# Mutating a nanobody against an Alteromonadales phosphatase

The target is a phosphatase from Alteromonadales, possibly a single domain of it: MPKMLFSIVALITLITTAQASDHGLNTPLPGLKNYQVNNSKMVSSGLPTKNHFEKLKSLGVNKVVDLIPGDRSEQRSLMNSMQLTYHNIAVEWENPTLENFQDYVAIMQQYEQSDGVILTHCRLNWRGAVFTYLYQITHLKTPEEKAKQEMLAIWQPNETWQRFIDDVLAQY

The starting nanobody, numbered sequentially along its chain, is: QVQLVESGGGLVQAEGSLRLSCLVSGDLSTWLAMGWYRQAPGKQREFVARIFFDGKLEYADSVRGRFTISKDNSKKTLYLQMGSLQPEDTAVYYCRLVAYQAYWGQGTQVTVSS

This is the structural model for those sequences.
Amino acid sequence: MPKMLFSIVALITLITTAQASDHGLNTPLPGLKNYQVNNSKMVSSGLPTKNHFEKLKSLGVNKVVDLIPGDRSEQRSLMNSMQLTYHNIAVEWENPTLENFQDYVAIMQQYEQSDGVILTHCRLNWRGAVFTYLYQITHLKTPEEKAKQEMLAIWQPNETWQRFIDDVLAQY
Amino acid sequence: QVQLVESGGGLVQAEGSLRLSCLVSGDLSTWLAMGWYRQAPGKQREFVARIFFDGKLEYADSVRGRFTISKDNSKKTLYLQMGSLQPEDTAVYYCRLVAYQAYWGQGTQVTVSS
Repeated sequence: MPKMLFSIVALITLITTAQASDHGLNTPLPGLKNYQVNNSKMVSSGLPTKNHFEKLKSLGVNKVVDLIPGDRSEQRSLMNSMQLTYHNIAVEWENPTLENFQDYVAIMQQYEQSDGVILTHCRLNWRGAVFTYLYQITHLKTPEEKAKQEMLAIWQPNETWQRFIDDVLAQY
Repeated sequence: QVQLVESGGGLVQAEGSLRLSCLVSGDLSTWLAMGWYRQAPGKQREFVARIFFDGKLEYADSVRGRFTISKDNSKKTLYLQMGSLQPEDTAVYYCRLVAYQAYWGQGTQVTVSS
């Protein structure tokens, strides 16, 4: 720091690049249900609006994993028009399955070394909180208490979803 | 729009070999993984093997060393070479593709007699 004595120029260069990435994902997104930054490459939320997706893209999101069952053709068209890579896993609320999680792992692992941020979303981030929790502790070695507190900040899984968690963890 | 058609199943003696094929057609623009699952009568469907877009391979512990998954891009075909077959390998074998969504084939029966 001698100062800027050398001139502020060096200081400014250090600031500009690092600070942009430090604050991007934590920018408030009004109206987006249960938005959560899971790590530097993963965010999760309830169902975004188009304006939410535009903001998320500007923050570095380039891939979307949608856990909502049913007809998602309008969502797929929107994602394509915004040049967001899109995958849909139809996770039935009453019957999440090991295959659902295995598909999630396949998607997340394939993009692990890619640039950009992956959004996992459903309607309220209840499915998303469980899937991001499971991926973090089974494949990313995130400390379980940290990942569990992230999930519990969104909701307490009911009996069906706790059984799903237990079934998945039995395979790892 | 995406279709998966398995073939190559049949009856084989224990310790024998069999090769399954899965012909893939349709829009594969975001495919990430192709693989095989199997389901024995009265049991849950279980993972067997898969190959990722980047060439990474995964196998269930029960088949490691006996089965080999491969893909021929020019024929749009996924293969499962099964060796050292045992009666417990008897199941319906399903091809699966993970792309925009996940897709199943109709399945092909493999029966291993003692």

All structures and binding effects here are predicted by computation, not measured in a laboratory.

## Y100Q

The starting design is the first incumbent. In its CDR3, Y100 rests against target R76 and Y86 and makes a backbone-to-backbone hydrogen bond with target N88. With Y100Q, the binder is predicted to fall far short of the incumbent. The mutant cannot be placed on the target with confidence. Glutamine keeps the backbone groups but lacks a ring, so the lost packing may be the cause.

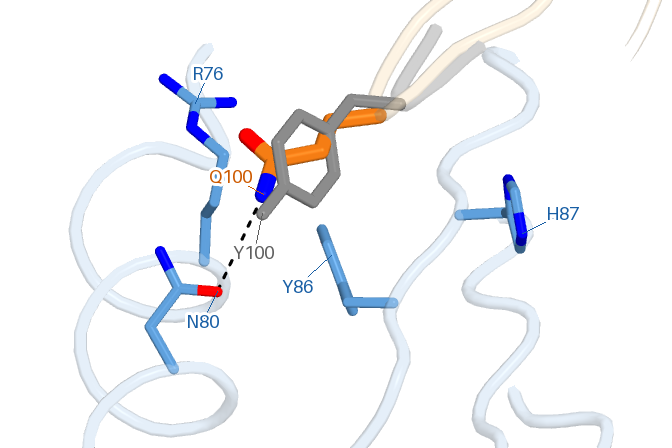
Y100Q is shown near target R76, N80, Y86 and H87, with the old side chain gray, the new one orange and target residues blue. Here and below, any dashes link polar atoms that lie close in one sampled model; only those that persist from model to model count as bonds in the text.

## T30I + F53I

Binder T30 in CDR1 grazes target H87, and F53 in CDR2 grazes target Q110. For this binder, T30I + F53I is expected to hinder binding severely. No reliable pose emerges. Such marginal contacts do not explain so large a loss, and neither mutation can be blamed separately.

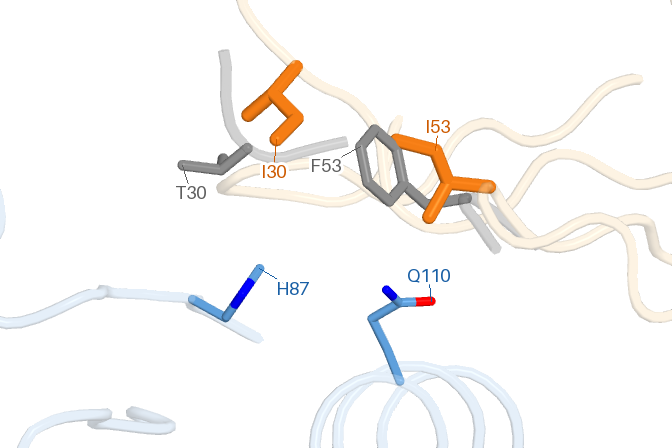
T30I and F53I are shown with target H87 and Q110.

## Y100L

Leucine replaces the binder tyrosine that lies against target R76 and Y86. The modelled mutant is likely far looser than the incumbent, and its placement is uncertain. Leucine is hydrophobic but not flat, which suggests that hydrophobicity alone cannot replace the ring in the starting design.

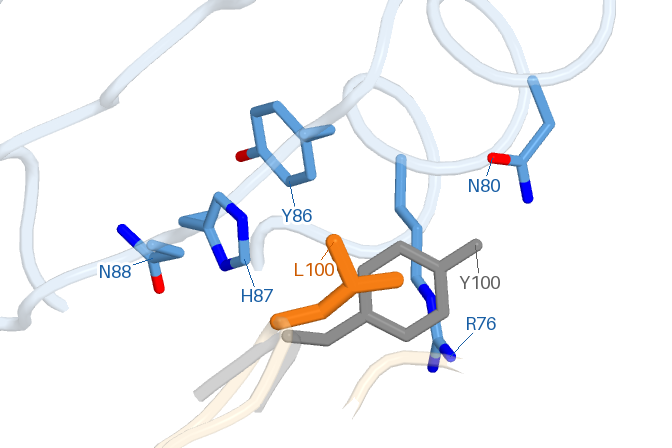
Y100L, overlaid on the earlier design's pose, is shown with target R76, N80, Y86, H87 and N88.

## L32R + K56N

Binder L32 in CDR1 nestles among target H87, I107, Q110 and Y111, while K56 in CDR2 only brushes target Q109. The predicted binding outlook for L32R + K56N is strongly negative. The complex has no dependable pose. A long, charged arginine plausibly suits this partly hydrophobic patch poorly, although K56N may contribute.

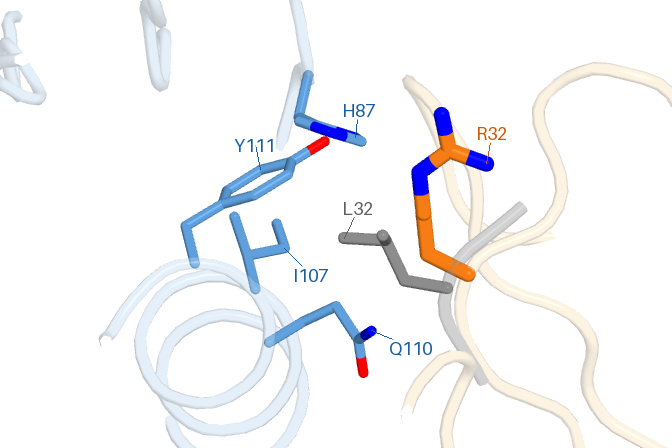
L32R, overlaid on the earlier design's pose, is shown with target H87, I107, Q110 and Y111.

## Y100T

Threonine takes the place of binder Y100, whose ring meets target R76 and Y86. By prediction, Y100T probably impairs binding greatly, and it leaves the pose unresolved. A short side chain is unlikely to reach those residues, and the starting design may have too little grip elsewhere to compensate.

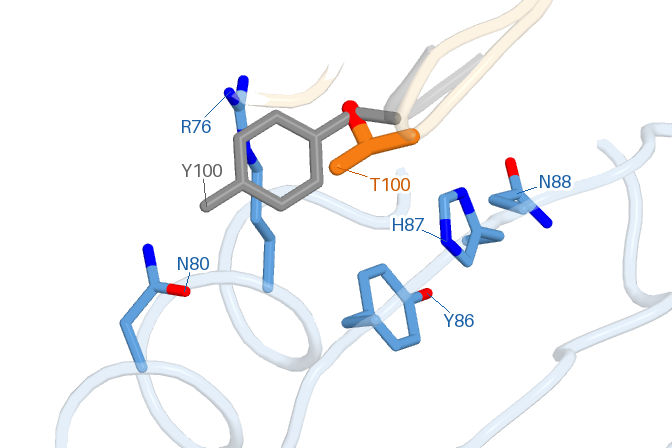
Y100T, overlaid on the earlier design's pose, is shown with target R76, N80, Y86, H87 and N88.

## Y100F

This mutation removes only the hydroxyl from the binder ring beside target R76 and Y86. The mutant is predicted to underperform the incumbent, though less severely than the other replacements so far. Its pose is again uncertain. The ring seems to supply part of tyrosine's value, but the contacts do not show why the hydroxyl matters.

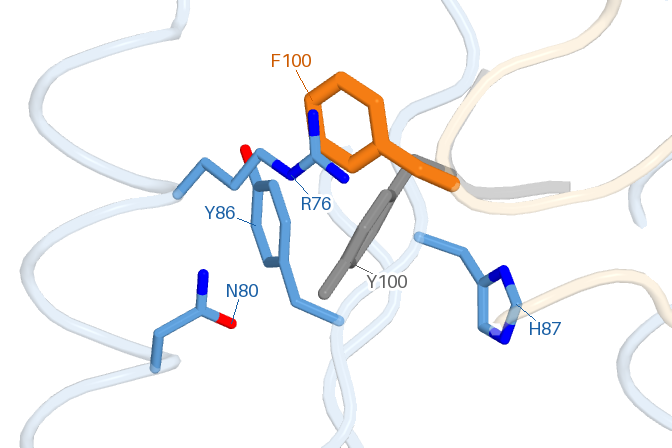
Y100F is shown with target R76, N80, Y86 and H87.

## Y100S

Serine keeps a hydroxyl at binder position 100 but drops the ring that contacts target R76 and Y86. For this binder, Y100S is computed to hinder binding badly. No trustworthy placement results. A hydroxyl so close to the backbone apparently cannot stand in for tyrosine.

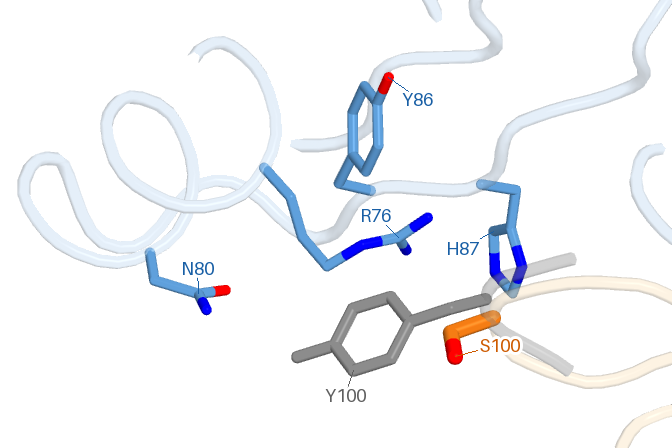
Y100S is shown with target R76, N80, Y86 and H87.

## L32S + A99L

Binder L32 contacts target H87, I107, Q110 and Y111, and A99 in CDR3 hydrogen-bonds through its backbone to target H87. The modelled mutant is likely looser than the incumbent, with no well-defined pose. Serine may give up hydrophobic contact, or leucine may crowd position 99; the pair cannot separate these possibilities.

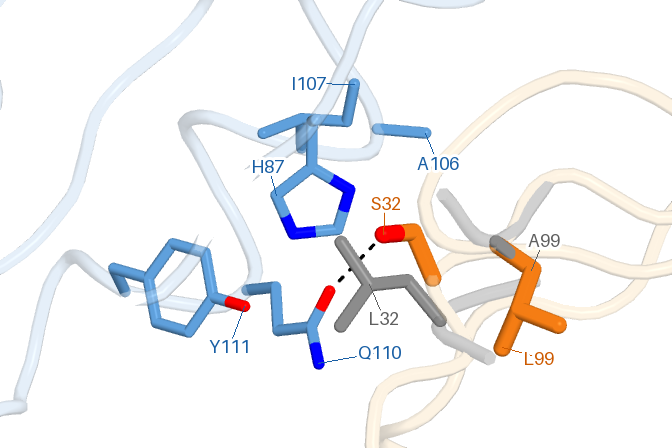
L32S and A99L are shown with target H87, A106, I107, Q110 and Y111.

## F52E + D54R

In the binder's CDR2, F52 covers target A106 and D54 leans on target Q110. The predicted outlook for F52E + D54R is negative. The binder's position becomes uncertain. Glutamate is a poor partner for alanine's methyl group, which could explain the loss, but the charge reversal at position 54 could also matter.

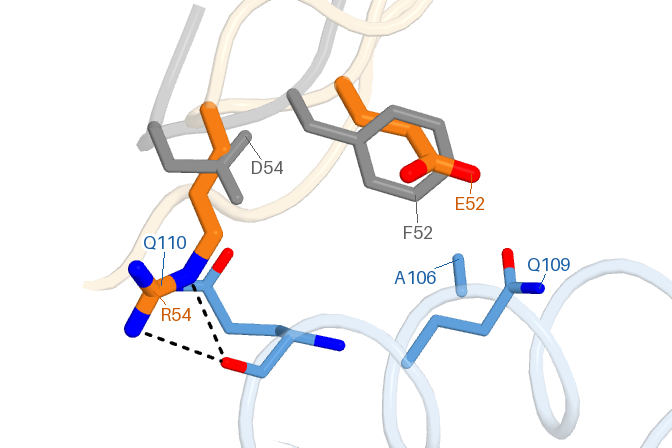
F52E and D54R are shown with target A106, Q109 and Q110.

## L32V + F53W

Binder L32 sits among target H87, I107, Q110 and Y111, and F53 scarcely reaches target Q110. By prediction, L32V + F53W probably improves binding greatly. This mutant becomes the incumbent.

Binder V32 now lies against target A106 and I107, and W53 against target Q109 and Q110. Binder W31 gains a backbone hydrogen bond to target Q110, and binder R96 gains packing and a salt bridge with target E99. The binder loses the hydrogen bond from Y37 to target Q102, along with the packing of D54 on target Q110 and of V98 on target I107. A smaller hydrophobic residue and a broader ring may together let it settle differently on the helical surface. Neither mutation earns the credit alone.

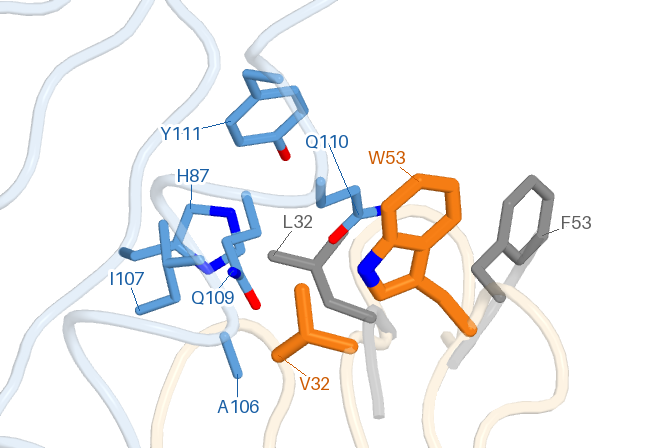
L32V and F53W are shown with target H87, A106, I107, Q109, Q110 and Y111.

## W53T + Q101T

Binder W53 lies along target Q109 and Q110, while Q101 in CDR3 touches and hydrogen-bonds to target N88. With W53T + Q101T, the binder is predicted to underperform the incumbent.

T53 hardly reaches target Q110, and T101 bonds to the backbone of target N88. Binder Y37 and R50 form hydrogen bonds to target Q102, but the W31 bond to target Q110 and the R96 contacts with target E99 disappear. The shorter side chains may cover too little surface to hold the incumbent's arrangement.

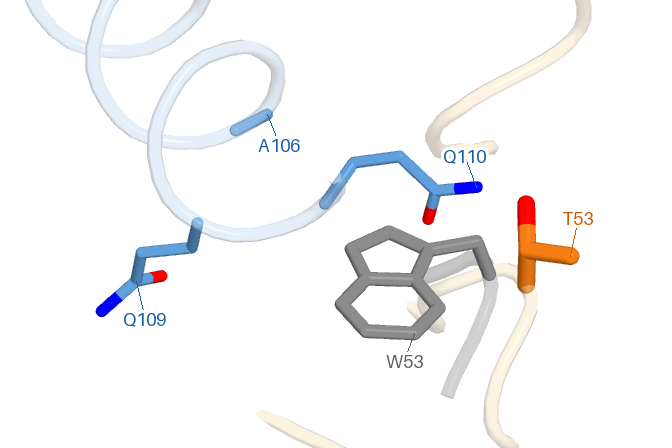
W53T is shown with target A106, Q109 and Q110.

## Y100T

In the incumbent carrying V32 and W53, binder Y100 still contacts target R76 and Y86 and pairs with the backbone of target N88. For this binder, Y100T is expected to be roughly binding-neutral, and the incumbent stays.

T100 loses the packing but keeps the backbone bond. Binder Q101 leaves target N88 and hydrogen-bonds to target R76. That new bond, or firmer support elsewhere, may make the ring dispensable. The same mutation is very costly in the starting design, so a residue's value depends on the rest of the binder.

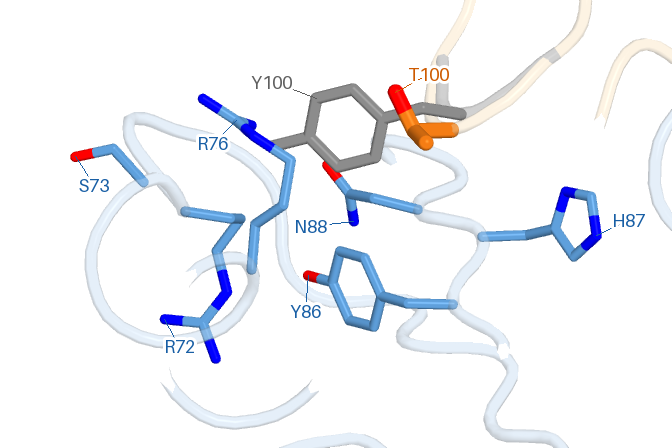
Y100T is shown with target R72, S73, R76, Y86, H87 and N88.

## T30D + W31L

In CDR1, binder T30 skims target T85, H87 and Q110, and W31 makes a backbone hydrogen bond to target Q110. The modelled T30D + W31L mutant is likely looser than the incumbent.

D30 only skims target T85, Y86 and H87, and L31 lacks the bond. Binder W53 loses its packing on target Q110, and R96 lets go of target E99. Binder Y37 returns to target Q102 and V98 to target I107. This partial return to the starting contacts suggests that the CDR1 sequence helps set the whole binder's position.

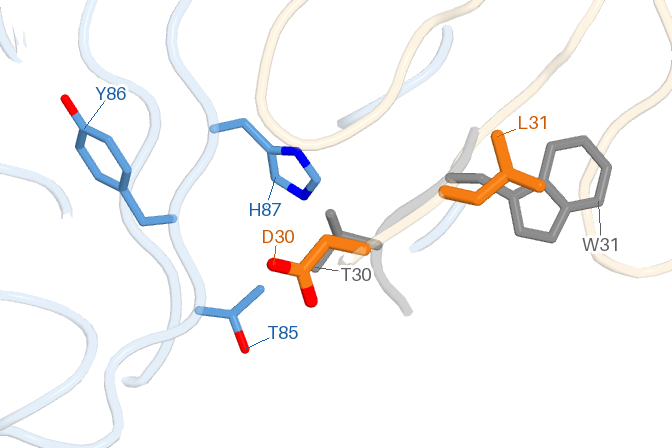
T30D and W31L are shown with target T85, Y86 and H87.

## A99Y

Binder A99 hydrogen-bonds to target H87 through its backbone. The predicted outlook for A99Y is negative. Y99 keeps that bond and adds no contact, so the contacts do not explain the loss. The bulky ring may strain the loop.

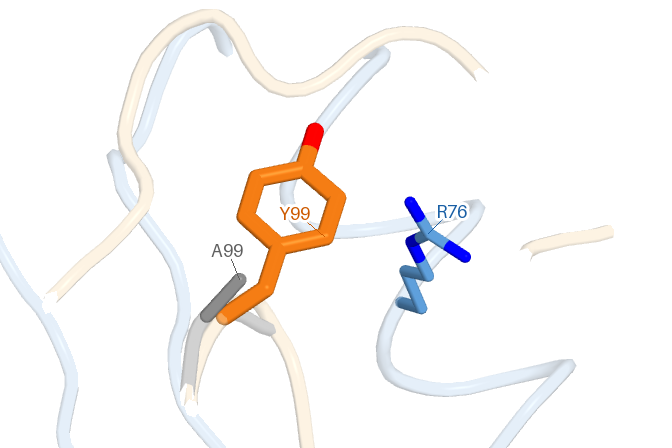
A99Y is shown with target R76.

## V98L

Binder V98 in CDR3 rests on target D103. By prediction, V98L probably improves binding, and the mutant becomes the incumbent. L98 rests on the same residue, so no new partner accounts for the gain. Its extra carbon may fill the space against the helix more snugly.

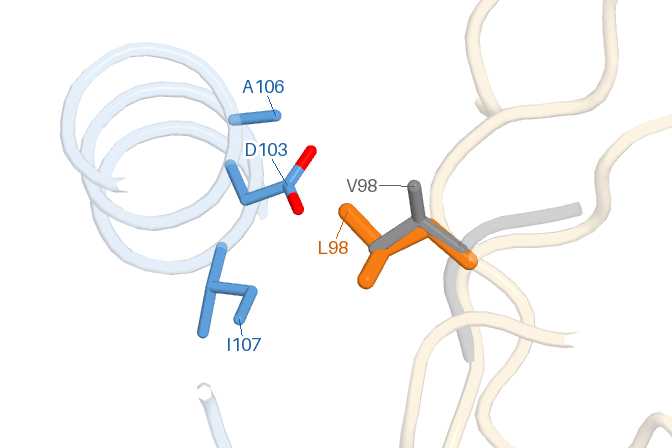
V98L is shown with target D103, A106 and I107.

## R50N + R96Q

Binder R50 in CDR2 lightly touches target Q102, while R96 in CDR3 lies against target E99 and forms salt bridges with target E99 and D103. With R50N + R96Q, the binder is predicted to underperform the incumbent by a wide margin. No convincing pose remains. Neutral glutamine cannot form those salt bridges, which is the likeliest cause, though R50N is not tested separately.

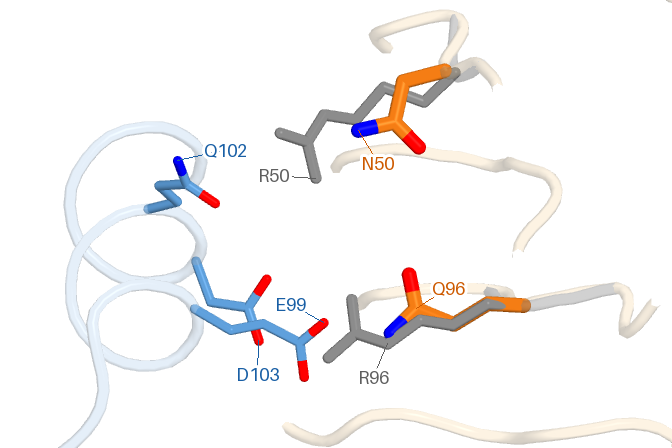
R96Q and R50N, overlaid on the earlier design's pose, are shown with target E99, Q102 and D103.

## What the target wants

The best design carries L32V + F53W + V98L. It has a confidently modelled interface and is predicted to bind far better than the start.

Its sequence is: QVQLVESGGGLVQAEGSLRLSCLVSGDLSTWVAMGWYRQAPGKQREFVARIFWDGKLEYADSVRGRFTISKDNSKKTLYLQMGSLQPEDTAVYYCRLLAYQAYWGQGTQVTVSS

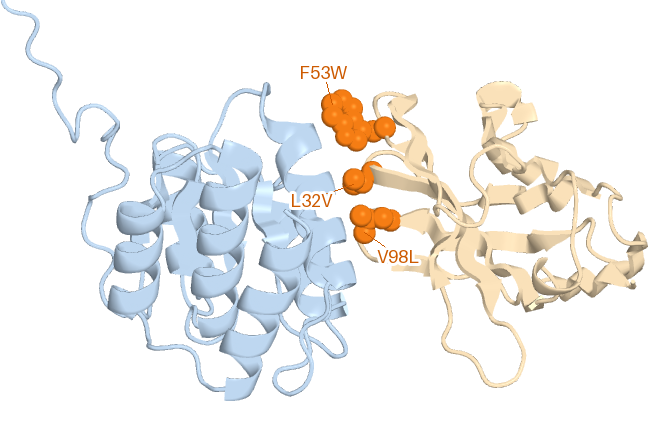
The final complex is shown with the target pale blue, the binder pale orange and the side chains that differ from the start as orange spheres.

On the target's helical surface, the predictions favor a compact hydrophobic residue at binder position 32, against target A106 and I107. They also favor aromatic residues in CDR2, with F52 over target A106 and W53 on target Q110, and they favor keeping binder W31, whose backbone bonds to Q110. The acidic pair, target E99 and D103, appears to want a positive charge, which binder R96 supplies. Beside it, binder Y37 hydrogen-bonds to E99, and leucine is preferred to valine at binder position 98.

Along the target's strand, the modelled binder relies on backbone hydrogen bonds from A99 to target H87 and from position 100 to target N88, with binder Q101 also engaging N88. The predictions favor alanine over bulkier residues at position 99. Tyrosine is the safest choice at position 100, although threonine does about as well once V32 and W53 are present.

The predictions argue against charged or polar residues at binder positions 32 and 52, small residues at 53, replacing W31, and removing the charge at 96. Each of these warnings rests on paired mutations, so it is less certain than the evidence at positions 98, 99 and 100.